Redesigning a minibinder against an ABC transporter ATPase

We start with a minibinder of 64 residues, which lays two helices and two loops against its target, an ABC transporter ATPase from Bacteroidota. Nothing here has been tested at the bench: the structures are computed, and every change in binding is a model's prediction.

The target sequence is: MYLPIEQMPDHSRVWVYQANRPFTAPETQAIQDYLAPALTQWAAHGAGLNASFEIRFQQVIVIAVDETVNAASGCSIDASTRWFKEMGANLGIDFFDRSTAVVVGEELTLIPLAALKNNPLLSSSTPIIPLQTESLGAYRAGWLQAANTTWLQRYFA

The starting binder is: NPLTFEFTPEQEDLFEKYLAAMENYADNGGFEEKMSEADRQIMDLMMKIMAREDKRIQREAAAQ

Predicted structure:
């Protein structure tokens, strides 16, 4: 079942899909029009999942799933992966970009792995989107991490 | 500063393969479906290692 994200519990599992470029306004609407019915119909082992999504920085999609009704499984992650592959094909977007996302103010910039060393946008305190978000509670409490609190600290010694 | 992270020699070897896999991914136009299975496995493994180290670093910082 698709819920407003503010109704999702803190223990919800989170998946993050990072696009290789920002969305246009029509693309944002197309993403919302795809995900709302997909989450409404989302089920595992014949039972519905409580789920939501949020679009951040016009480039990142956060999926939240409540596992206490039914455990989210490899089948559930496979289903959401399929949605983002389909949307990506239709829109010409890669939703699986693994570049480092730095956030300055309200603006997201992707730094490719080969460009991390000595990058002027990357300093010890630079906020980044973490490689993994453990829960919706962690996301709400302060999603962005200082680069020096992550494996990126190797670039600052 | 106590927040320094270093890869093990085995992790440095894997990280170099991860750099090569990311370069192949960029050369293929950045579409995941064109990524080879070998490159996908390398990227997935290295991403898990880095995510685990992030958690360790953050736990140690919080304990101080």
């Amino acid at each position: 079942m698709y819920l407003p994200i503010e109704q999702m519990p803190d223990h919800s599992r989170v998946w993050v899909y990072q696009a290789n470029r920002p969305f246009t306004a029509p693309e944002t609407q197309a993403i919302q029009d795809y995900l709302a019915p997909a989450l409404t119909q989302w089920a595992a082992h014949g039972a519905g999942l409580n789920a939501s999504f949020e679009i951040r920085f016009q480039q990142v999609i956060v999926i939240a799933v409540d596992e206490t009704v039914n455990a989210a499984s490899g089948c559930s992650i496979d289903a959401s992966t399929r949605w983002f592959k389909e949307m990506g094909a239709n829109l010409g977007i890669d939703f699986f970009d693994r570049s480092t996302a730095v956030v300055v103010g309200e603006e997201l910039t992707l730094i490719p792995l080969a460009a991390l060393k000595n990058n002027p946008l990357l300093s010890s305190s630079t906020p980044i989107i973490p490689l993994q978000t453990e829960s919706l509670g962690a996301y709400r409490a302060g999603w962005l991490q200082a680069a020096n609190t992550t494996w990126l600290q190797r670039y600052f010694a | 500063n106590p927040l320094t992270f270093e890869f093990t020699p085995e992790q440095e070897d894997l990280f170099e393969k991860y750099l090569a896999a990311m370069e192949n991914y960029a050369d293929n136009g950045g579409f995941e479906e064109k990524m080879s299975e070998a490159d996908r496995q390398i990227m997935d493994l290295m991403m898990k290692i880095m995510a685990r180290e992030d958690k360790r670093i953050q736990r140690e910082a919080a304990a101080q």

Mutations are always in the binder, and residues numbered above 64 belong to the target. The binder's opening loop runs along Q153 and W151. Helix 1 covers L113, the connecting loop reaches F96, and helix 2 passes R98, L131 and T150. We compare each variant with the best design so far, which we call the reference.

Our first variant, M43F+I57Y, is predicted to impair binding. Both positions are in helix 2. F43 rests on R98 as methionine did. I57 lay against T149, T150 and Q153, whereas tyrosine leaves T150 and hydrogen-bonds to Q153. The binder's T4 also loses its backbone bond to Q153, so the larger rings may unsettle the fit.

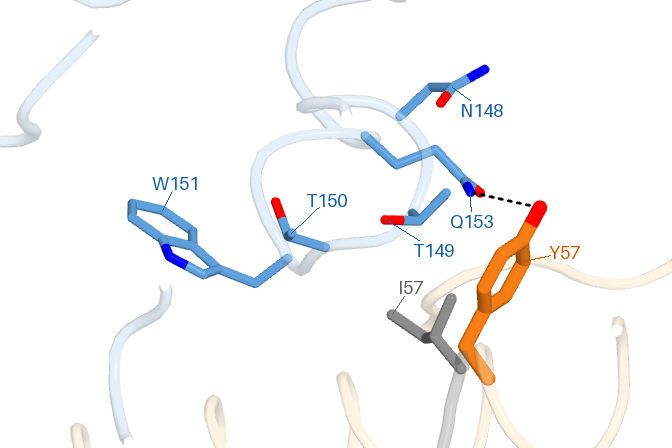
I57Y beside the target's T149, T150 and Q153, with the old side chain gray, the new one orange and target residues blue. Here and below, any dashes link polar atoms that lie close in one sampled model; the discussion ignores those that don't recur across predictions.

D54N+I57M, also in helix 2, is predicted to impair binding severely. No reliable pose emerges. D54 had touched T150 and hydrogen-bonded to the backbone of W151. Neutral asparagine may be a weaker partner there, though we cannot separate its effect from the methionine's.

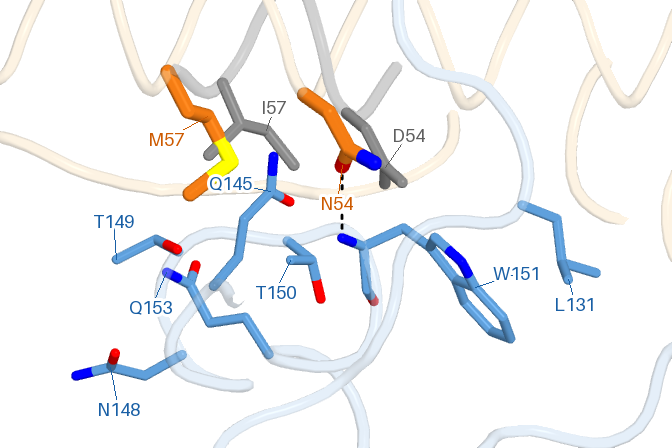
D54N and I57M near the target's T149, T150, W151 and Q153.

With E12Y+G30A, predicted binding is again greatly impaired, and the binder cannot be placed with confidence. E12, in helix 1, had formed a salt bridge with R154, while G30, in the connecting loop, only grazed D94. Both replacements add bulk, but without a pose the cause stays open.

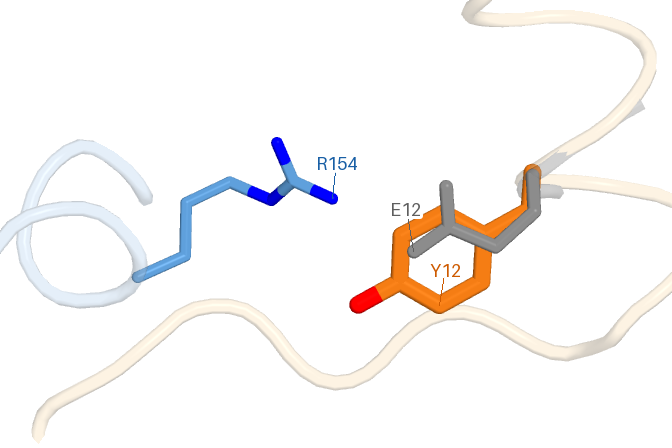
E12Y near the target's R154, with the variant overlaid on the reference pose.

M50L+I57L is predicted to improve binding and becomes the reference. In helix 2, L50 keeps methionine's contacts with L131 and W151, and L57 keeps isoleucine's with T149, T150 and Q153. The binder's Y25 also picks up D97. Perhaps leucine, which favors helices and is less flexible than methionine, presents the same greasy surface more steadily.

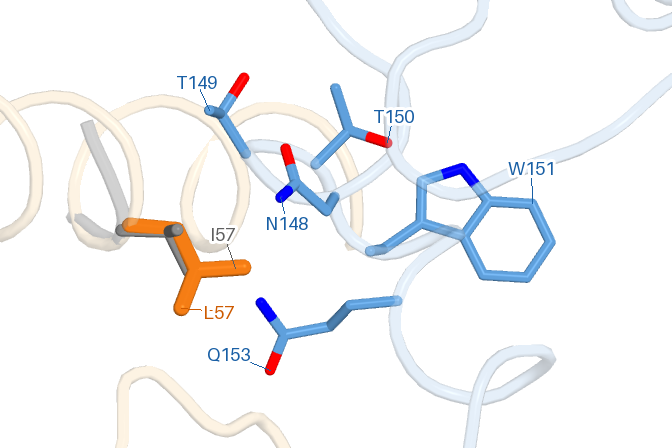
I57L beside the target's T149, T150 and Q153.

In helix 1, F15L+M22I is predicted to impair binding sharply. F15 had lain against L113 and W151, but leucine only brushes L113 and no longer reaches W151. I22 keeps L113 while giving up methionine's contact with R98. The shorter side chains probably leave this hydrophobic patch underfilled.

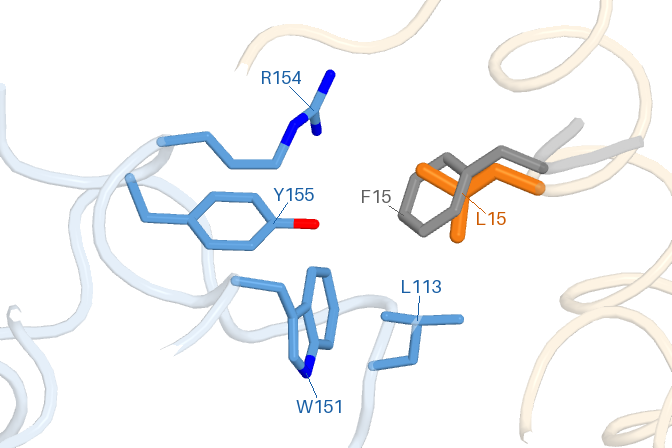
F15L among the target's L113, W151, R154 and Y155.

F31E+E32D, in the connecting loop, is expected to impair binding. In the reference, F31 covers G92, I93 and D94, while glutamate finds no lasting partner. D32 trades contacts with D94 and F96 for salt bridges to K85 and R98. Those charge pairs apparently cannot make up for the lost packing.

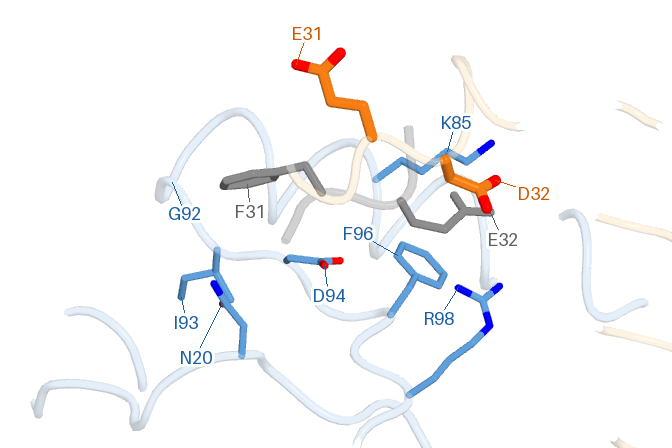
F31E and E32D near the target's K85, I93, D94, F96 and R98.

E32Y+L57N leaves predicted binding about the same. Y32 keeps the backbone bond to D94 and the contact with F96, suggesting that neither needs an acid. N57 gives up most of leucine's packing, while the binder's E33 gains a salt bridge to K85. Gains and losses may cancel.

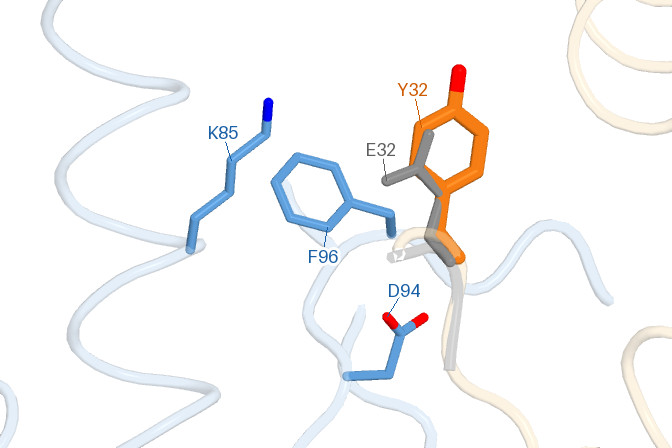
E32Y beside the target's K85, D94 and F96.

Next comes L50M+K55A, which is predicted to impair binding. The restored methionine still meets L131 and W151, but alanine, further along helix 2, cannot replace lysine's salt bridge with E134. The cost could lie in that charge pair, in the loss of leucine, or in both.

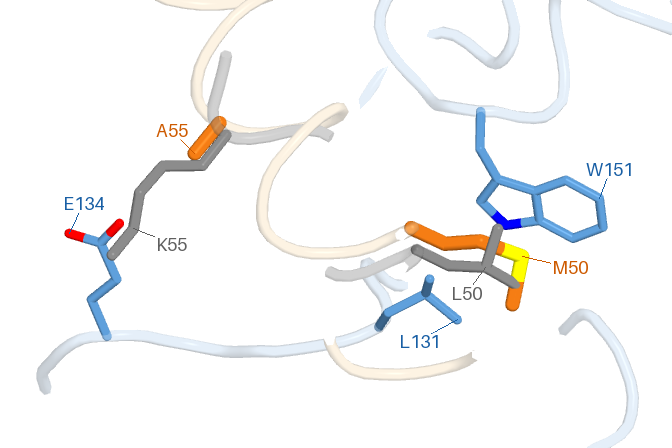
L50M and K55A with the target's L131, E134 and W151.

F31G+E32G is expected to impair binding too. G31 makes a backbone bond to D94, but the ring's cover over G92 and I93 is gone, and G32 no longer reaches F96. Two glycines probably also loosen the connecting loop.

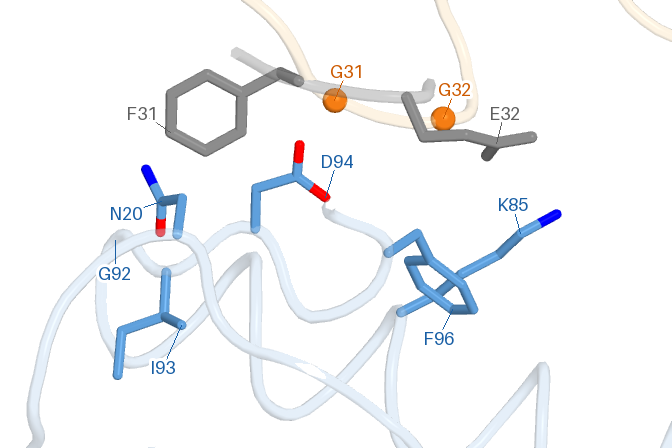
F31G and E32G near the target's G92, I93, D94 and F96.

For F31E+L50F, the prediction is badly impaired binding. No dependable pose is found. The loop again loses its ring, and phenylalanine may crowd the space that L50 filled beside L131 and W151. F31E did less harm when paired with E32D, which casts suspicion on L50F without isolating it.

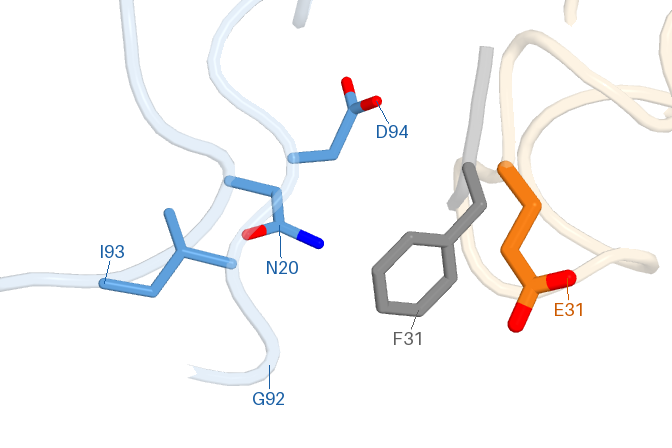
F31E near the target's G92, I93 and D94, with the variant overlaid on the reference pose.

T4Y+Q58H is predicted to impair binding. In the opening loop, T4 made a backbone bond to Q153, which tyrosine merely skims. In helix 2, Q58 leaned on Q145, and histidine hardly touches it. Neither ring seems to find a useful seat.

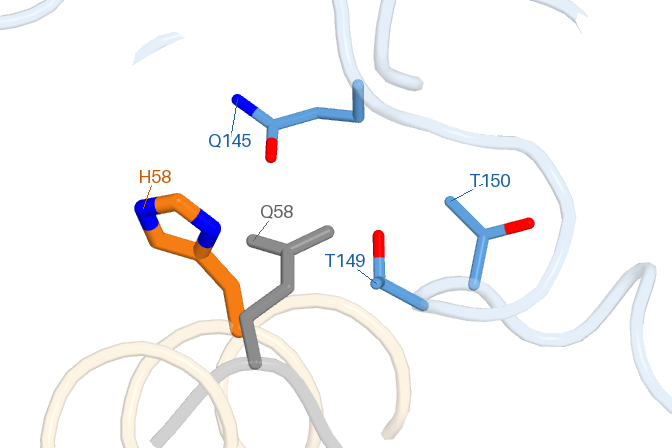
Q58H near the target's Q145, T149 and T150.

E12L+L19E, both in helix 1, is predicted to improve binding, and we carry both forward. L12 gives up the salt bridge with R154 and has no regular partner. E19 lies against L113 as leucine did, presumably through its carbon stem. The contacts do not explain the gain, but they suggest that the lost salt bridge alone did not sink E12Y+G30A.

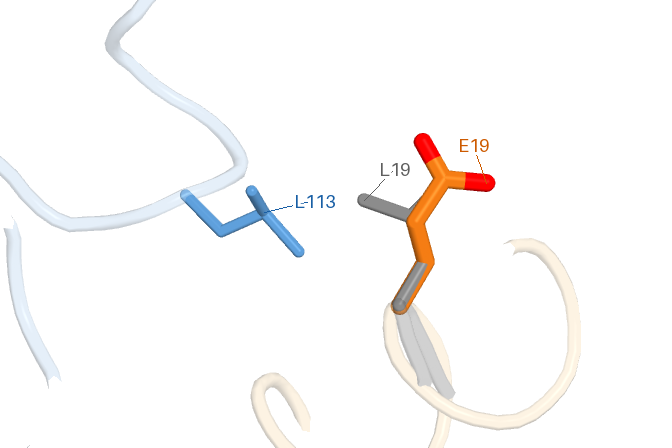
L19E beside the target's L113.

F5Y+F15Y is predicted to impair binding drastically. It yields no trustworthy pose, although each ring gains only a hydroxyl. F5, in the opening loop, and F15 both sat against W151. A polar group is costly to bury without a partner, which may be the trouble at either site.

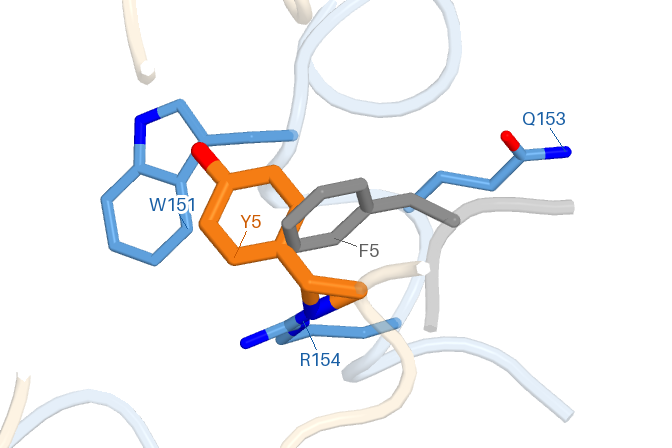
F5Y near the target's W151, Q153 and R154.

A51Q+E60A, in helix 2, is expected to improve binding and becomes the new reference. A51 scarcely reached L131 and Q132. Glutamine lies against both and hydrogen-bonds to the backbone of L131. Position 60 has no consistent target contact before or after, so Q51 is the likelier contributor, though it is not tested alone.

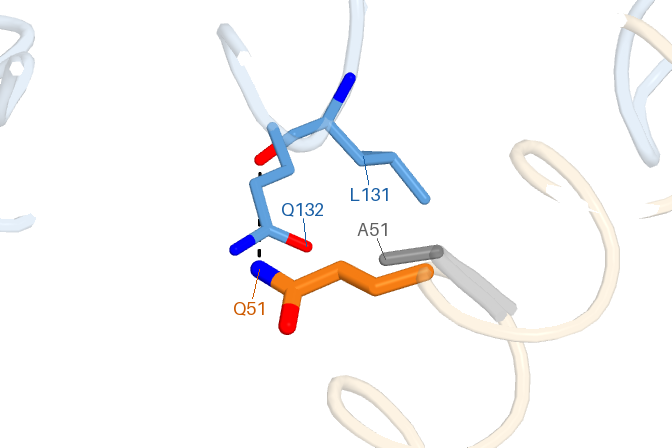
A51Q beside the target's L131 and Q132.

Y25A+G30A makes little difference to predicted binding. Helix 1 loses the hydrogen bond from Y25 to D94, and A30 grazes D94 as glycine did. That bond therefore looks dispensable. Since G30A is tolerated here, tyrosine at position 12 becomes the stronger suspect in E12Y+G30A.

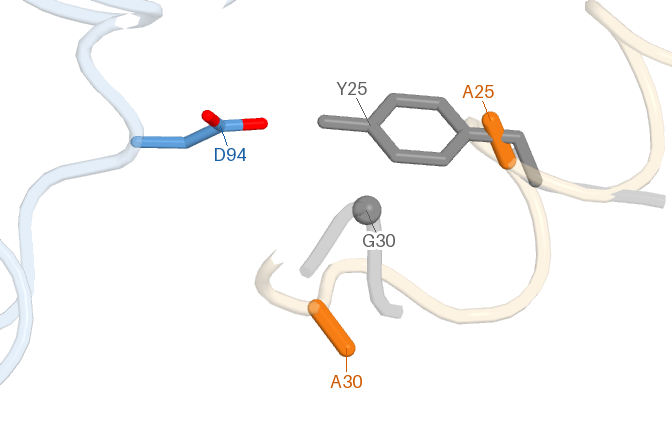
Y25A and G30A near the target's D94.

With D44E+M47I, in helix 2, predicted binding is essentially unchanged. The longer E44 loses aspartate's salt bridge to R98, while I47 touches R98 in place of methionine's partner, L131. The new packing may offset the losses, and the reference stays.

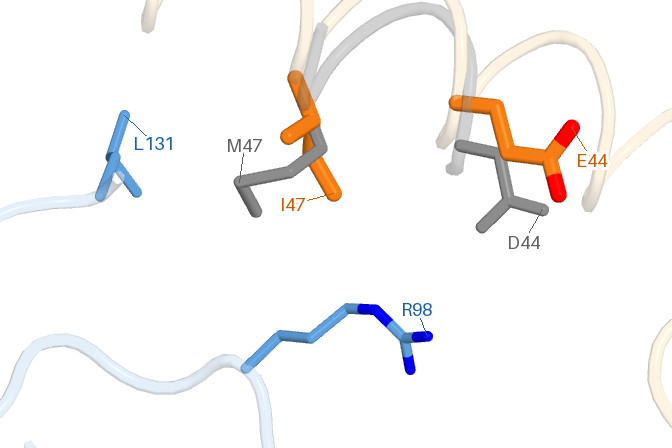
D44E and M47I with the target's R98 and L131.

The best design overall is thus E12L+L19E+M50L+A51Q+I57L+E60A. It is predicted to improve binding greatly over the start, and its interface is modelled with confidence.

Its sequence is: NPLTFEFTPEQLDLFEKYEAAMENYADNGGFEEKMSEADRQIMDLMMKILQREDKRLQRAAAAQ

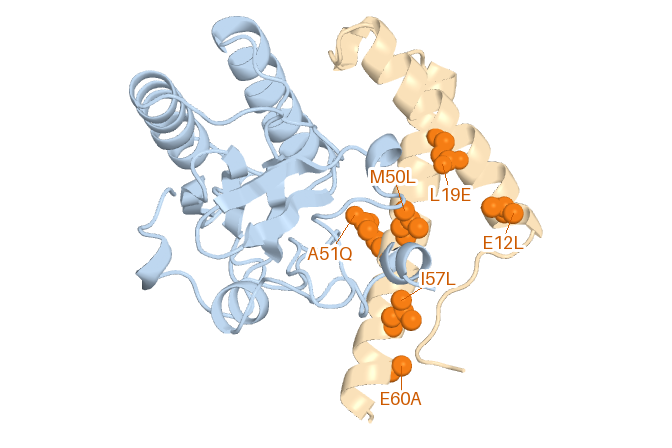
The final complex, with the target pale blue, the binder pale orange and side chains that differ from the start as orange spheres.

So what does this target want from a binder? With the caution that mutations came in pairs, the predictions favor a hydrophobic center over W151 and L113: phenylalanine at binder positions 5 and 15, methionine at 22 and leucine at 50. They also favor keeping phenylalanine at 31 in the connecting loop. Around that center, they favor polar groups with specific partners: Q51 for the backbone of L131, D54 for the backbone of W151, K55 for E134, and the opening loop's backbone for Q153. Leucine suits position 57, though asparagine is tolerated alongside E32Y.

The predictions are more forgiving at positions 25, 30, 44 and 47, and the salt bridges to R154 and R98 appear optional. They weigh against shrinking the central side chains or adding hydroxyls to them, stripping the ring from position 31, and introducing aromatic bulk at 12, 50 or 57.